A methionine on a strand of the target, a bacterial PqqD family protein, lies at the heart of this site. The starting nanobody (VHH) gathers several side chains around it and hydrogen-bonds to its backbone.

Target sequence: MDEKYFSRKACWHTMEGQLVVHDSFSEHAPRMITMEPWYAVVFMSADGEHTVGDFVIQMAAQYEAGEPAGLREQIHEIMGTLIEEGILRLHEEPEPLPTYFAEEYFEQDAEIRNQQMQADGLID

Starting nanobody: DVQLVESGGGLVQPGGSLRLSCVASGFTISSYRMGWVRQAPGKGLEWVSEIYTDGDINYADSVKGRFAISRDNAKNTLYLQMNRLKPEDTAVYYCARGEPRLQNAFYAGQGTQVTVSS

Predicted structure:
Amino acid sequence: MDEKYFSRKACWHTMEGQLVVHDSFSEHAPRMITMEPWYAVVFMSADGEHTVGDFVIQMAAQYEAGEPAGLREQIHEIMGTLIEEGILRLHEEPEPLPTYFAEEYFEQDAEIRNQQMQADGLID
Amino acid sequence: DVQLVESGGGLVQPGGSLRLSCVASGFTISSYRMGWVRQAPGKGLEWVSEIYTDGDINYADSVKGRFAISRDNAKNTLYLQMNRLKPEDTAVYYCARGEPRLQNAFYAGQGTQVTVSS
Repeated sequence: MDEKYFSRKACWHTMEGQLVVHDSFSEHAPRMITMEPWYAVVFMSADGEHTVGDFVIQMAAQYEAGEPAGLREQIHEIMGTLIEEGILRLHEEPEPLPTYFAEEYFEQDAEIRNQQMQADGLID
Repeated sequence: DVQLVESGGGLVQPGGSLRLSCVASGFTISSYRMGWVRQAPGKGLEWVSEIYTDGDINYADSVKGRFAISRDNAKNTLYLQMNRLKPEDTAVYYCARGEPRLQNAFYAGQGTQVTVSS
């Protein structure tokens, strides 16, 4: 998966330092989920313009003592869970996020969001 | 068993008001984030409002100033007071419980229909 790009497939907002994900499109929708800190880092890094390998390198660089043992495997496990739950996807080419997945949900204009989702084929 | 039962929908004229209720069983409503989500005919889901365990509240821009979320812990019931209703508020409204873990099962109720028509 390291050569694949990754994107989030859900809306989100923050409140009091916590990431809350609005799952509207998975087979388990609708869900309102508080993300655990490591899951939140991966979800928010899923901008469609970085590979999984790029993200692992970026995370490893934050440790002055060097990359912790099993870091890549831990990241892969988290991504696998997010993909299985239908809120993250892998893809072969960089793809910028649409605005409705890039921006805070409650700061979005609902009419514009609905028009963009319709134009993208996500809703009718 | 966790259950959420929405009620209080109906047909109302533009500018009217409705209060939706969501009776919860199998859990204590004050221990979870709770919210309202709606789906207009042929449209996607729109998250309308949330109330956190500490009482903090969010509203979608489309309903801010018109809708008020609240809860009655003694009745284990979530409410949505909807004022100055517009035709674009026409939707099925679902009550939803916030999940603390990604892999947990989640329940929404059957929904209650709100129709705003002149």

Every structure and every verdict on binding here is computed, not measured. Numbering runs sequentially along each chain, without an antibody scheme. Substitutions are always in the binder, and each round is compared with the parent sequence, the best design so far.

## Round 1: E99W

Binder E99, in the CDR3 loop, forms backbone-to-backbone hydrogen bonds with target M32 and T34. What does E99W do?

It is predicted to bind far worse, and the nanobody cannot be placed with confidence. Although those bonds use the main chain, a bulky indole may keep the backbones from pairing.

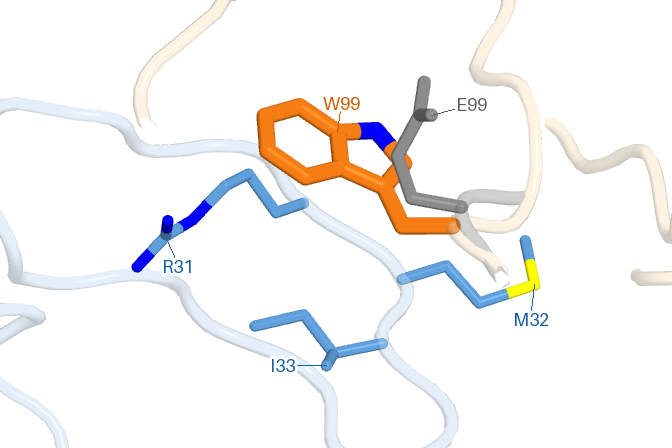
E99W beside target R31, M32 and I33, with the old side chain gray, the new one orange and target residues blue. These views use one predicted model apiece and draw its polar contacts as dashes; a bond that most other predictions lack is treated as absent in the text.

## Round 2: Y52A

In CDR2, binder Y52 rests against target H13 and M15. How does trimming it with Y52A fare?

The variant ranks far higher and becomes the parent sequence. A52 keeps the contact with target M15 and gives up H13. The ring probably crowds this strand, costing more than its packing returns.

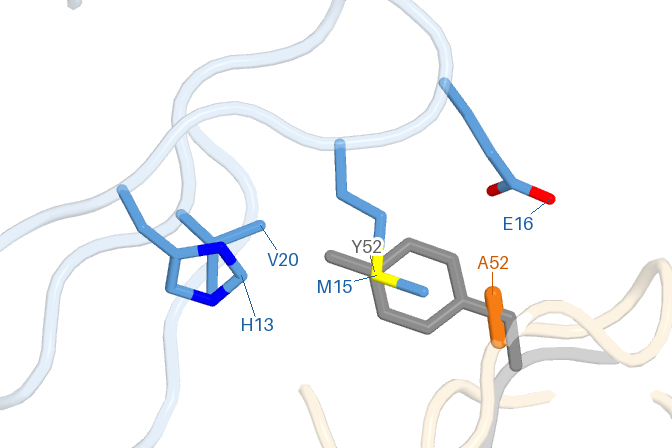
Y52A with target H13, M15, E16 and V20.

## Round 3: I29L, N58H, Q103Y, A105L

Binder I29 has no stable partner, N58 meets target F106, Q103 meets target T81, and A105 grazes target R31. What if all four change?

Together the substitutions are predicted to impair binding greatly. L29 stays clear, H58 keeps target F106, L105 leans on target R31, and Y103 only brushes target R31 and E85. Binder E46 loses its salt bridge to target R113, and A52 leaves target M15. The larger loop residues may shift the whole nanobody, but no single substitution can be blamed.

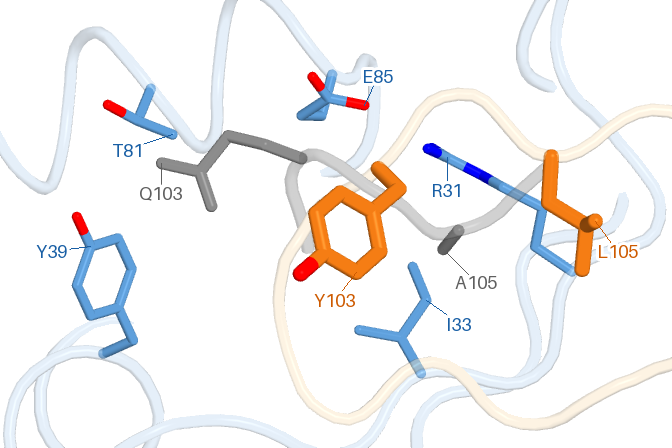
Q103Y and A105L near target R31, T81 and E85.

## Round 4: Q103L

Binder Q103 lies against T81 on a target helix. Does Q103L alone help or hurt?

It is expected to hurt badly, and no reliable binding arrangement emerges. Leucine is close to glutamine in size but has no polar group, so this position, near charged target residues, may need a polar side chain.

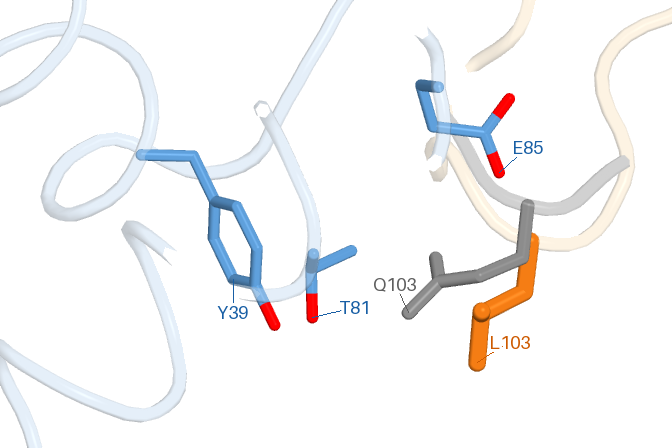
Q103L with target Y39, T81 and E85.

## Round 5: I29L, N58K, Q103R, N104K

Binder N58 touches target F106 and Q103 touches target T81, while I29 and N104 make no lasting contact. What comes of one conservative swap and three added positive charges?

This design is predicted to bind better, and all four substitutions carry forward. K58 spans target M15 and F106, K104 reaches target H28, and R103 skims target R31 and E85. L29 remains off the interface, and binder E50 loses some packing. Positive charge plausibly suits this acidic target, though the individual contributions cannot be separated.

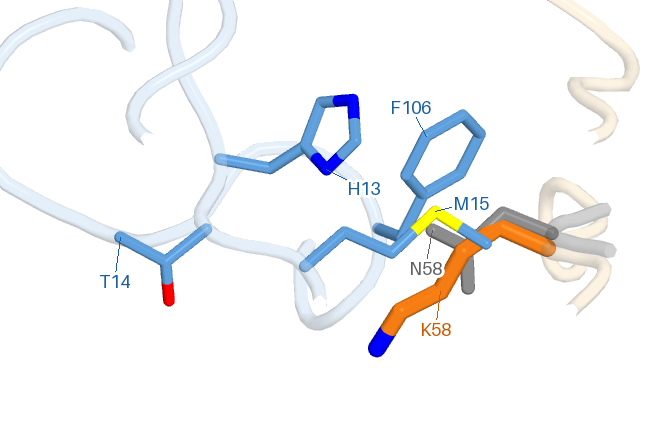
N58K with target H13, T14, M15 and F106.

## Round 6: M34A, D54S, L102F, A105L

Binder L102 nestles among target I33, Y39, T81, L82 and E85. Binder D54 sits near the like-charged target E16, M34 grazes target M32, and A105 has no regular partner. How does replacing them turn out?

The combination ranks far lower. S54 hydrogen-bonds to target E16, but F102 loses target I33, while A34 and L105 add nothing. Despite gains elsewhere, binder E46 loses its bridge to target R113 and E50 its bond to target H22. Those losses may outweigh any relief from repulsion.

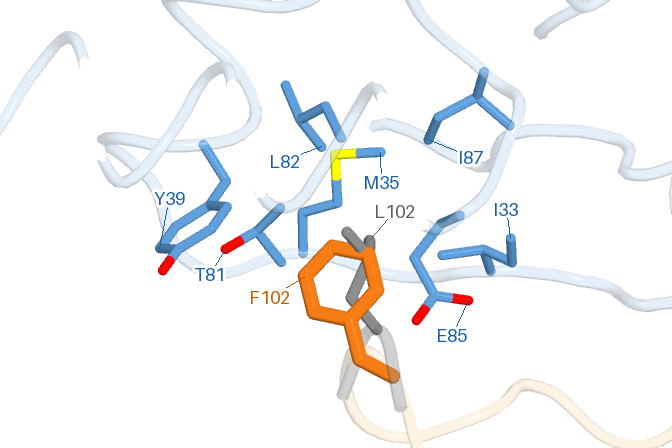
L102F among target I33, Y39, T81, L82 and E85.

## Round 7: A52Y, K58N, L102P, R103L

Binder A52 and K58 share target M15, and K58 also meets target F106. Binder L102 lies between target I33 and the helix bearing L82, and R103 brushes target R31 and E85. What follows from two reversions and two CDR3 changes?

Predicted binding is far worse, with no dependable model of the complex. Tyrosine at 52 and leucine at 103 each compare poorly in earlier rounds, and proline may distort the loop, so several causes are plausible.

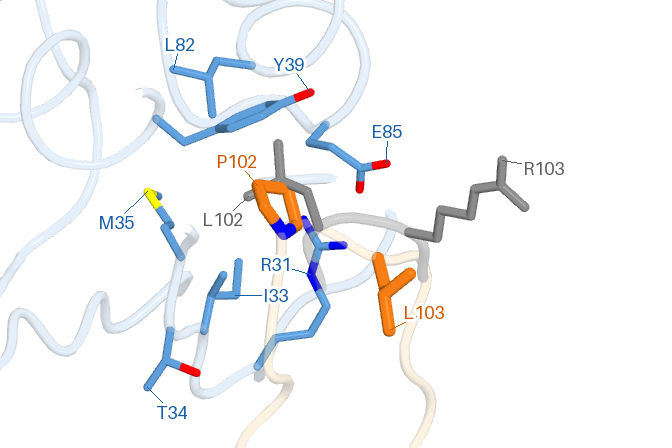
L102P and R103L near target R31, I33, L82 and E85.

## Round 8: M34A, D56G, L102F, K104A

Binder M34 skims target M32, D56 touches target E16, L102 occupies the pocket by target I33, and K104 meets target H28. What happens when L102 grows and the others shrink?

The set is expected to hurt greatly. F102 extends its contacts to target M35 and I87, whereas A34, G56 and A104 hardly reach the target. Wider contact in the pocket apparently fails to repay the losses, or the ring itself fits poorly.

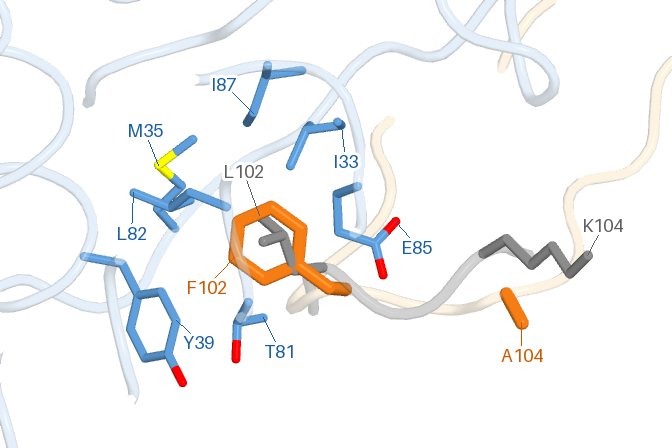
L102F and K104A with target I33, M35, Y39, L82 and I87.

## Round 9: D56F

Binder D56 presses against target E16, acid beside acid. What is the effect of D56F?

It ranks far lower. F56 lies against target M15 and E16, but binder A52 loses M15 and the bridge from binder E46 to target R113 disappears. A ring here may crowd the strand, as suspected at position 52, so removing a like-charge pair is no sure gain.

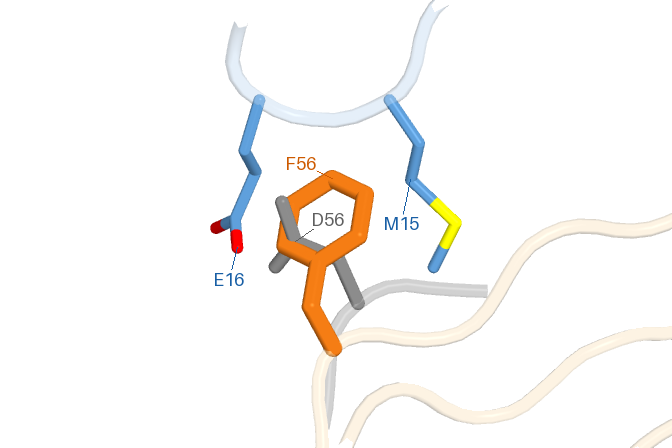
D56F beside target M15 and E16.

## Round 10: F106V

The binder's own F106, late in CDR3, makes only glancing contact with target H28, A29 and P30. How does F106V compare?

It is predicted to improve binding and joins the parent sequence. V106 settles against target H28, while binder K104 gains a salt bridge to target E84 and contact with E85. The smaller side chain probably lets the loop sit closer to that helix.

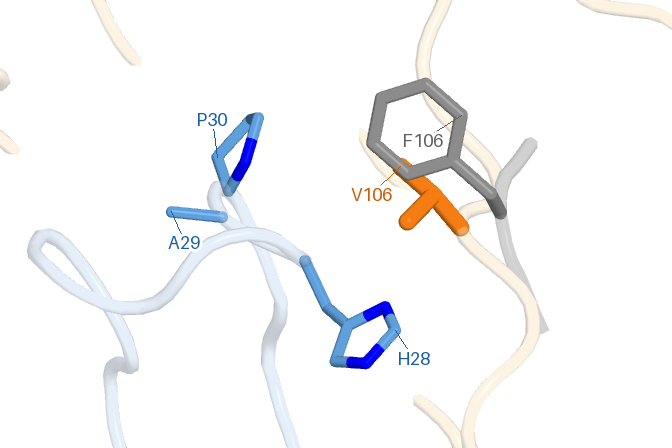
F106V with target H28, A29 and P30.

## Round 11: G35K, R103I, A105L, V106P

Binder G35 grazes target M32, R103 makes a backbone hydrogen bond with target R31, A105 brushes that same arginine, and V106 meets target H28. Where does this set rank?

Far lower, and the prediction finds no convincing placement. Lysine may not fit at 35, and isoleucine and proline may reshape CDR3, but these effects are not isolated.

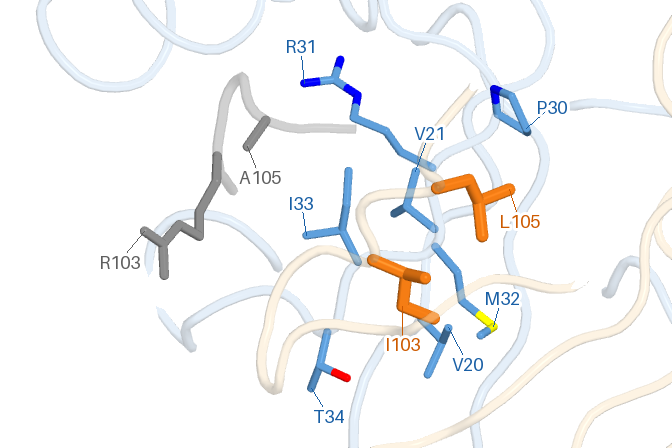
R103I and A105L, laid onto the parent's pose, near target P30, R31, M32 and I33.

## Round 12: T53Y

Binder T53, in CDR2, scarcely reaches target E16. What does the larger side chain of T53Y bring?

The design is predicted to bind worse. Y53 finds no stable partner, and binder L102 trades target I87 for Y39. These contacts do not clearly explain the drop.

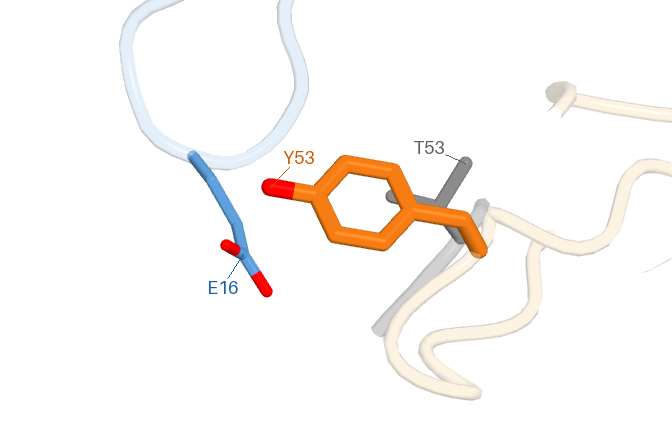
T53Y beside target E16.

## Round 13: E50I

Binder E50 hydrogen-bonds to target H13 and H22 and rests on target M32. How does the nonpolar E50I fare?

It is predicted to impair binding. I50 contacts target M15, H22, M32 and F106, but both histidine bonds are gone. New hydrogen bonds from binder R33 and T53 do not appear to compensate, which suggests that the histidines favor a polar acceptor.

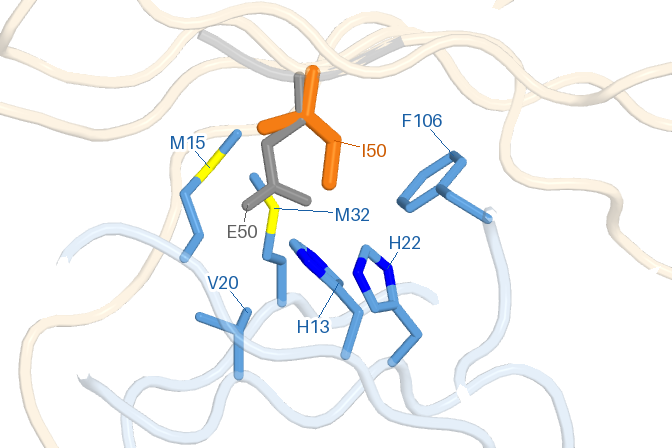
E50I among target H13, M15, H22, M32 and F106.

## Round 14: R33S, G98Y, E99Y, K104Y

Binder R33 forms a salt bridge with target E16 and covers target V20 and M32. Binder G98 skims M32, E99 pairs with the target backbone, and K104 engages target H28, E84 and E85. What do a serine and three tyrosines do here?

They are expected to hurt severely, leaving no trustworthy model of the complex. Lost salt bridges and added bulk at the backbone pairing are both likely contributors.

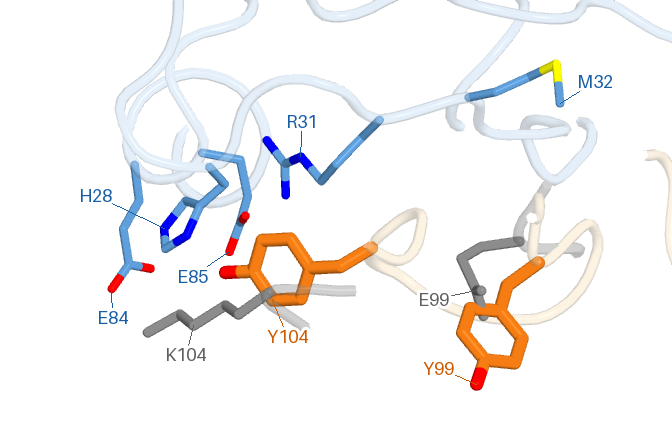
K104Y and E99Y, laid onto the parent's pose, with target H28, M32, E84 and E85.

## Round 15: P100V

Binder P100 lightly touches target T34 and E36. What does P100V do to the ranking?

It leaves it about level, and the parent sequence stays. V100 makes the same faint contacts. Binder R33 and T53 gain hydrogen bonds while K104 and V106 lose some packing, changes that may cancel. Proline's rigidity seems dispensable here.

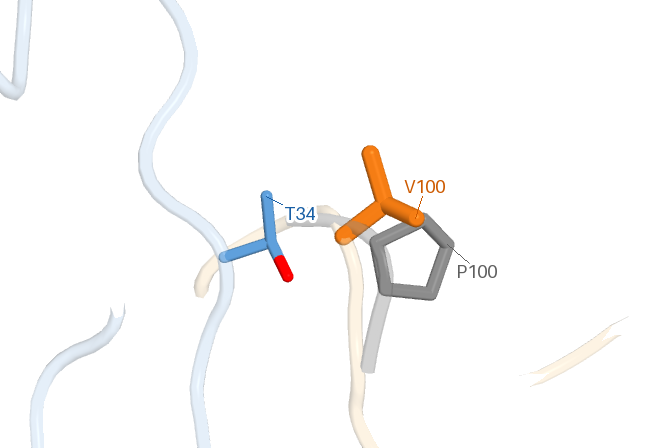
P100V beside target T34.

## Round 16: P100Y

What if the same proline, at the fringe of target T34 and E36, becomes aromatic through P100Y?

Predicted binding is essentially unchanged, and the substitution is not kept. Y100 lies against target T34, while hydrogen bonds gained elsewhere again come with lost packing. This position probably has room to spare.

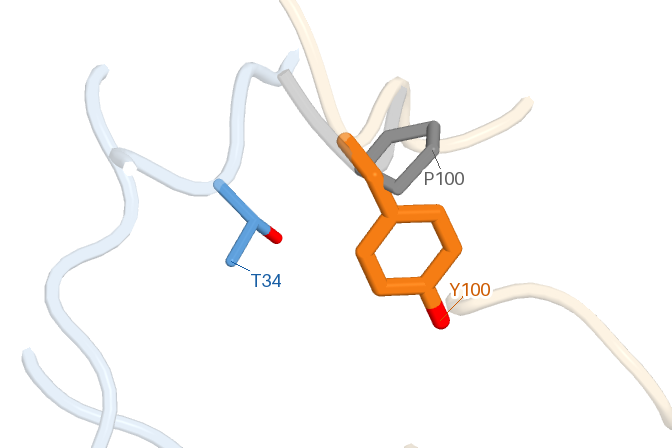
P100Y beside target T34.

## Round 17: G35N

Binder G35, on the nanobody's sheet, only just meets target M32. How does adding a side chain with G35N turn out?

The variant is predicted to bind far worse and cannot be confidently positioned. Together with the set containing G35K, this suggests that there is little space here, at least for a polar side chain.

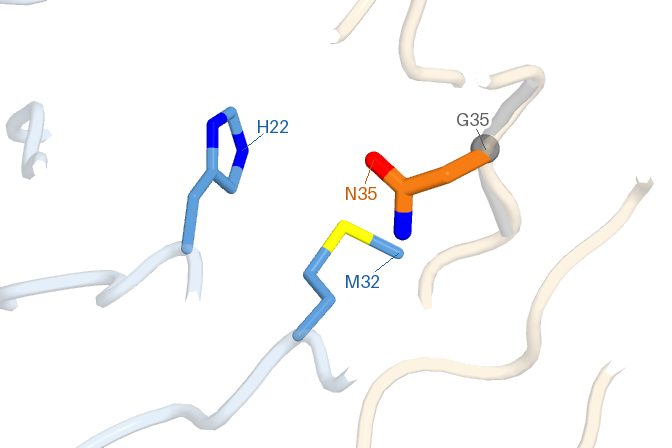
G35N, laid onto the parent's pose, with target H22 and M32.

## What the predictions favor

The best design carries I29L, Y52A, N58K, Q103R, N104K and F106V. It ranks far higher than the start, and its interface is predicted with confidence.

Final sequence: DVQLVESGGGLVQPGGSLRLSCVASGFTLSSYRMGWVRQAPGKGLEWVSEIATDGDIKYADSVKGRFAISRDNAKNTLYLQMNRLKPEDTAVYYCARGEPRLRKAVYAGQGTQVTVSS

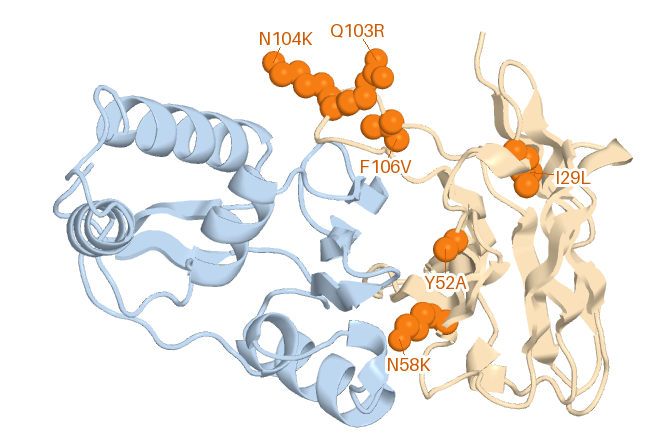
The whole final complex, target pale blue and binder pale orange, with side chains that differ from the start as orange spheres.

The modelled interface centers on target M32, surrounded by binder R33, W47 and E50 and paired with the backbone of binder E99. The predictions favor glutamate over isoleucine at 50, facing target H13 and H22. Binder V37, L45 and W47 cover target P30, and binder E46 bridges to target R113, although none of these four is varied.

Around this core, the predictions favor smaller side chains over aromatic ones at binder 52 and 106, and keep leucine at 102 against target I33 and I87. Basic residues at binder 58, 103 and 104 are favored as part of a group, with K104 reaching target E84. Binder position 100 tolerates both valine and tyrosine.

The predictions argue against replacing binder G35, putting aromatic rings at 53, 56 or 99, or placing leucine at 103. On this target, extra hydrophobic contact often comes without any predicted gain, and the favored designs leave room along the target's strands while preserving their polar partners.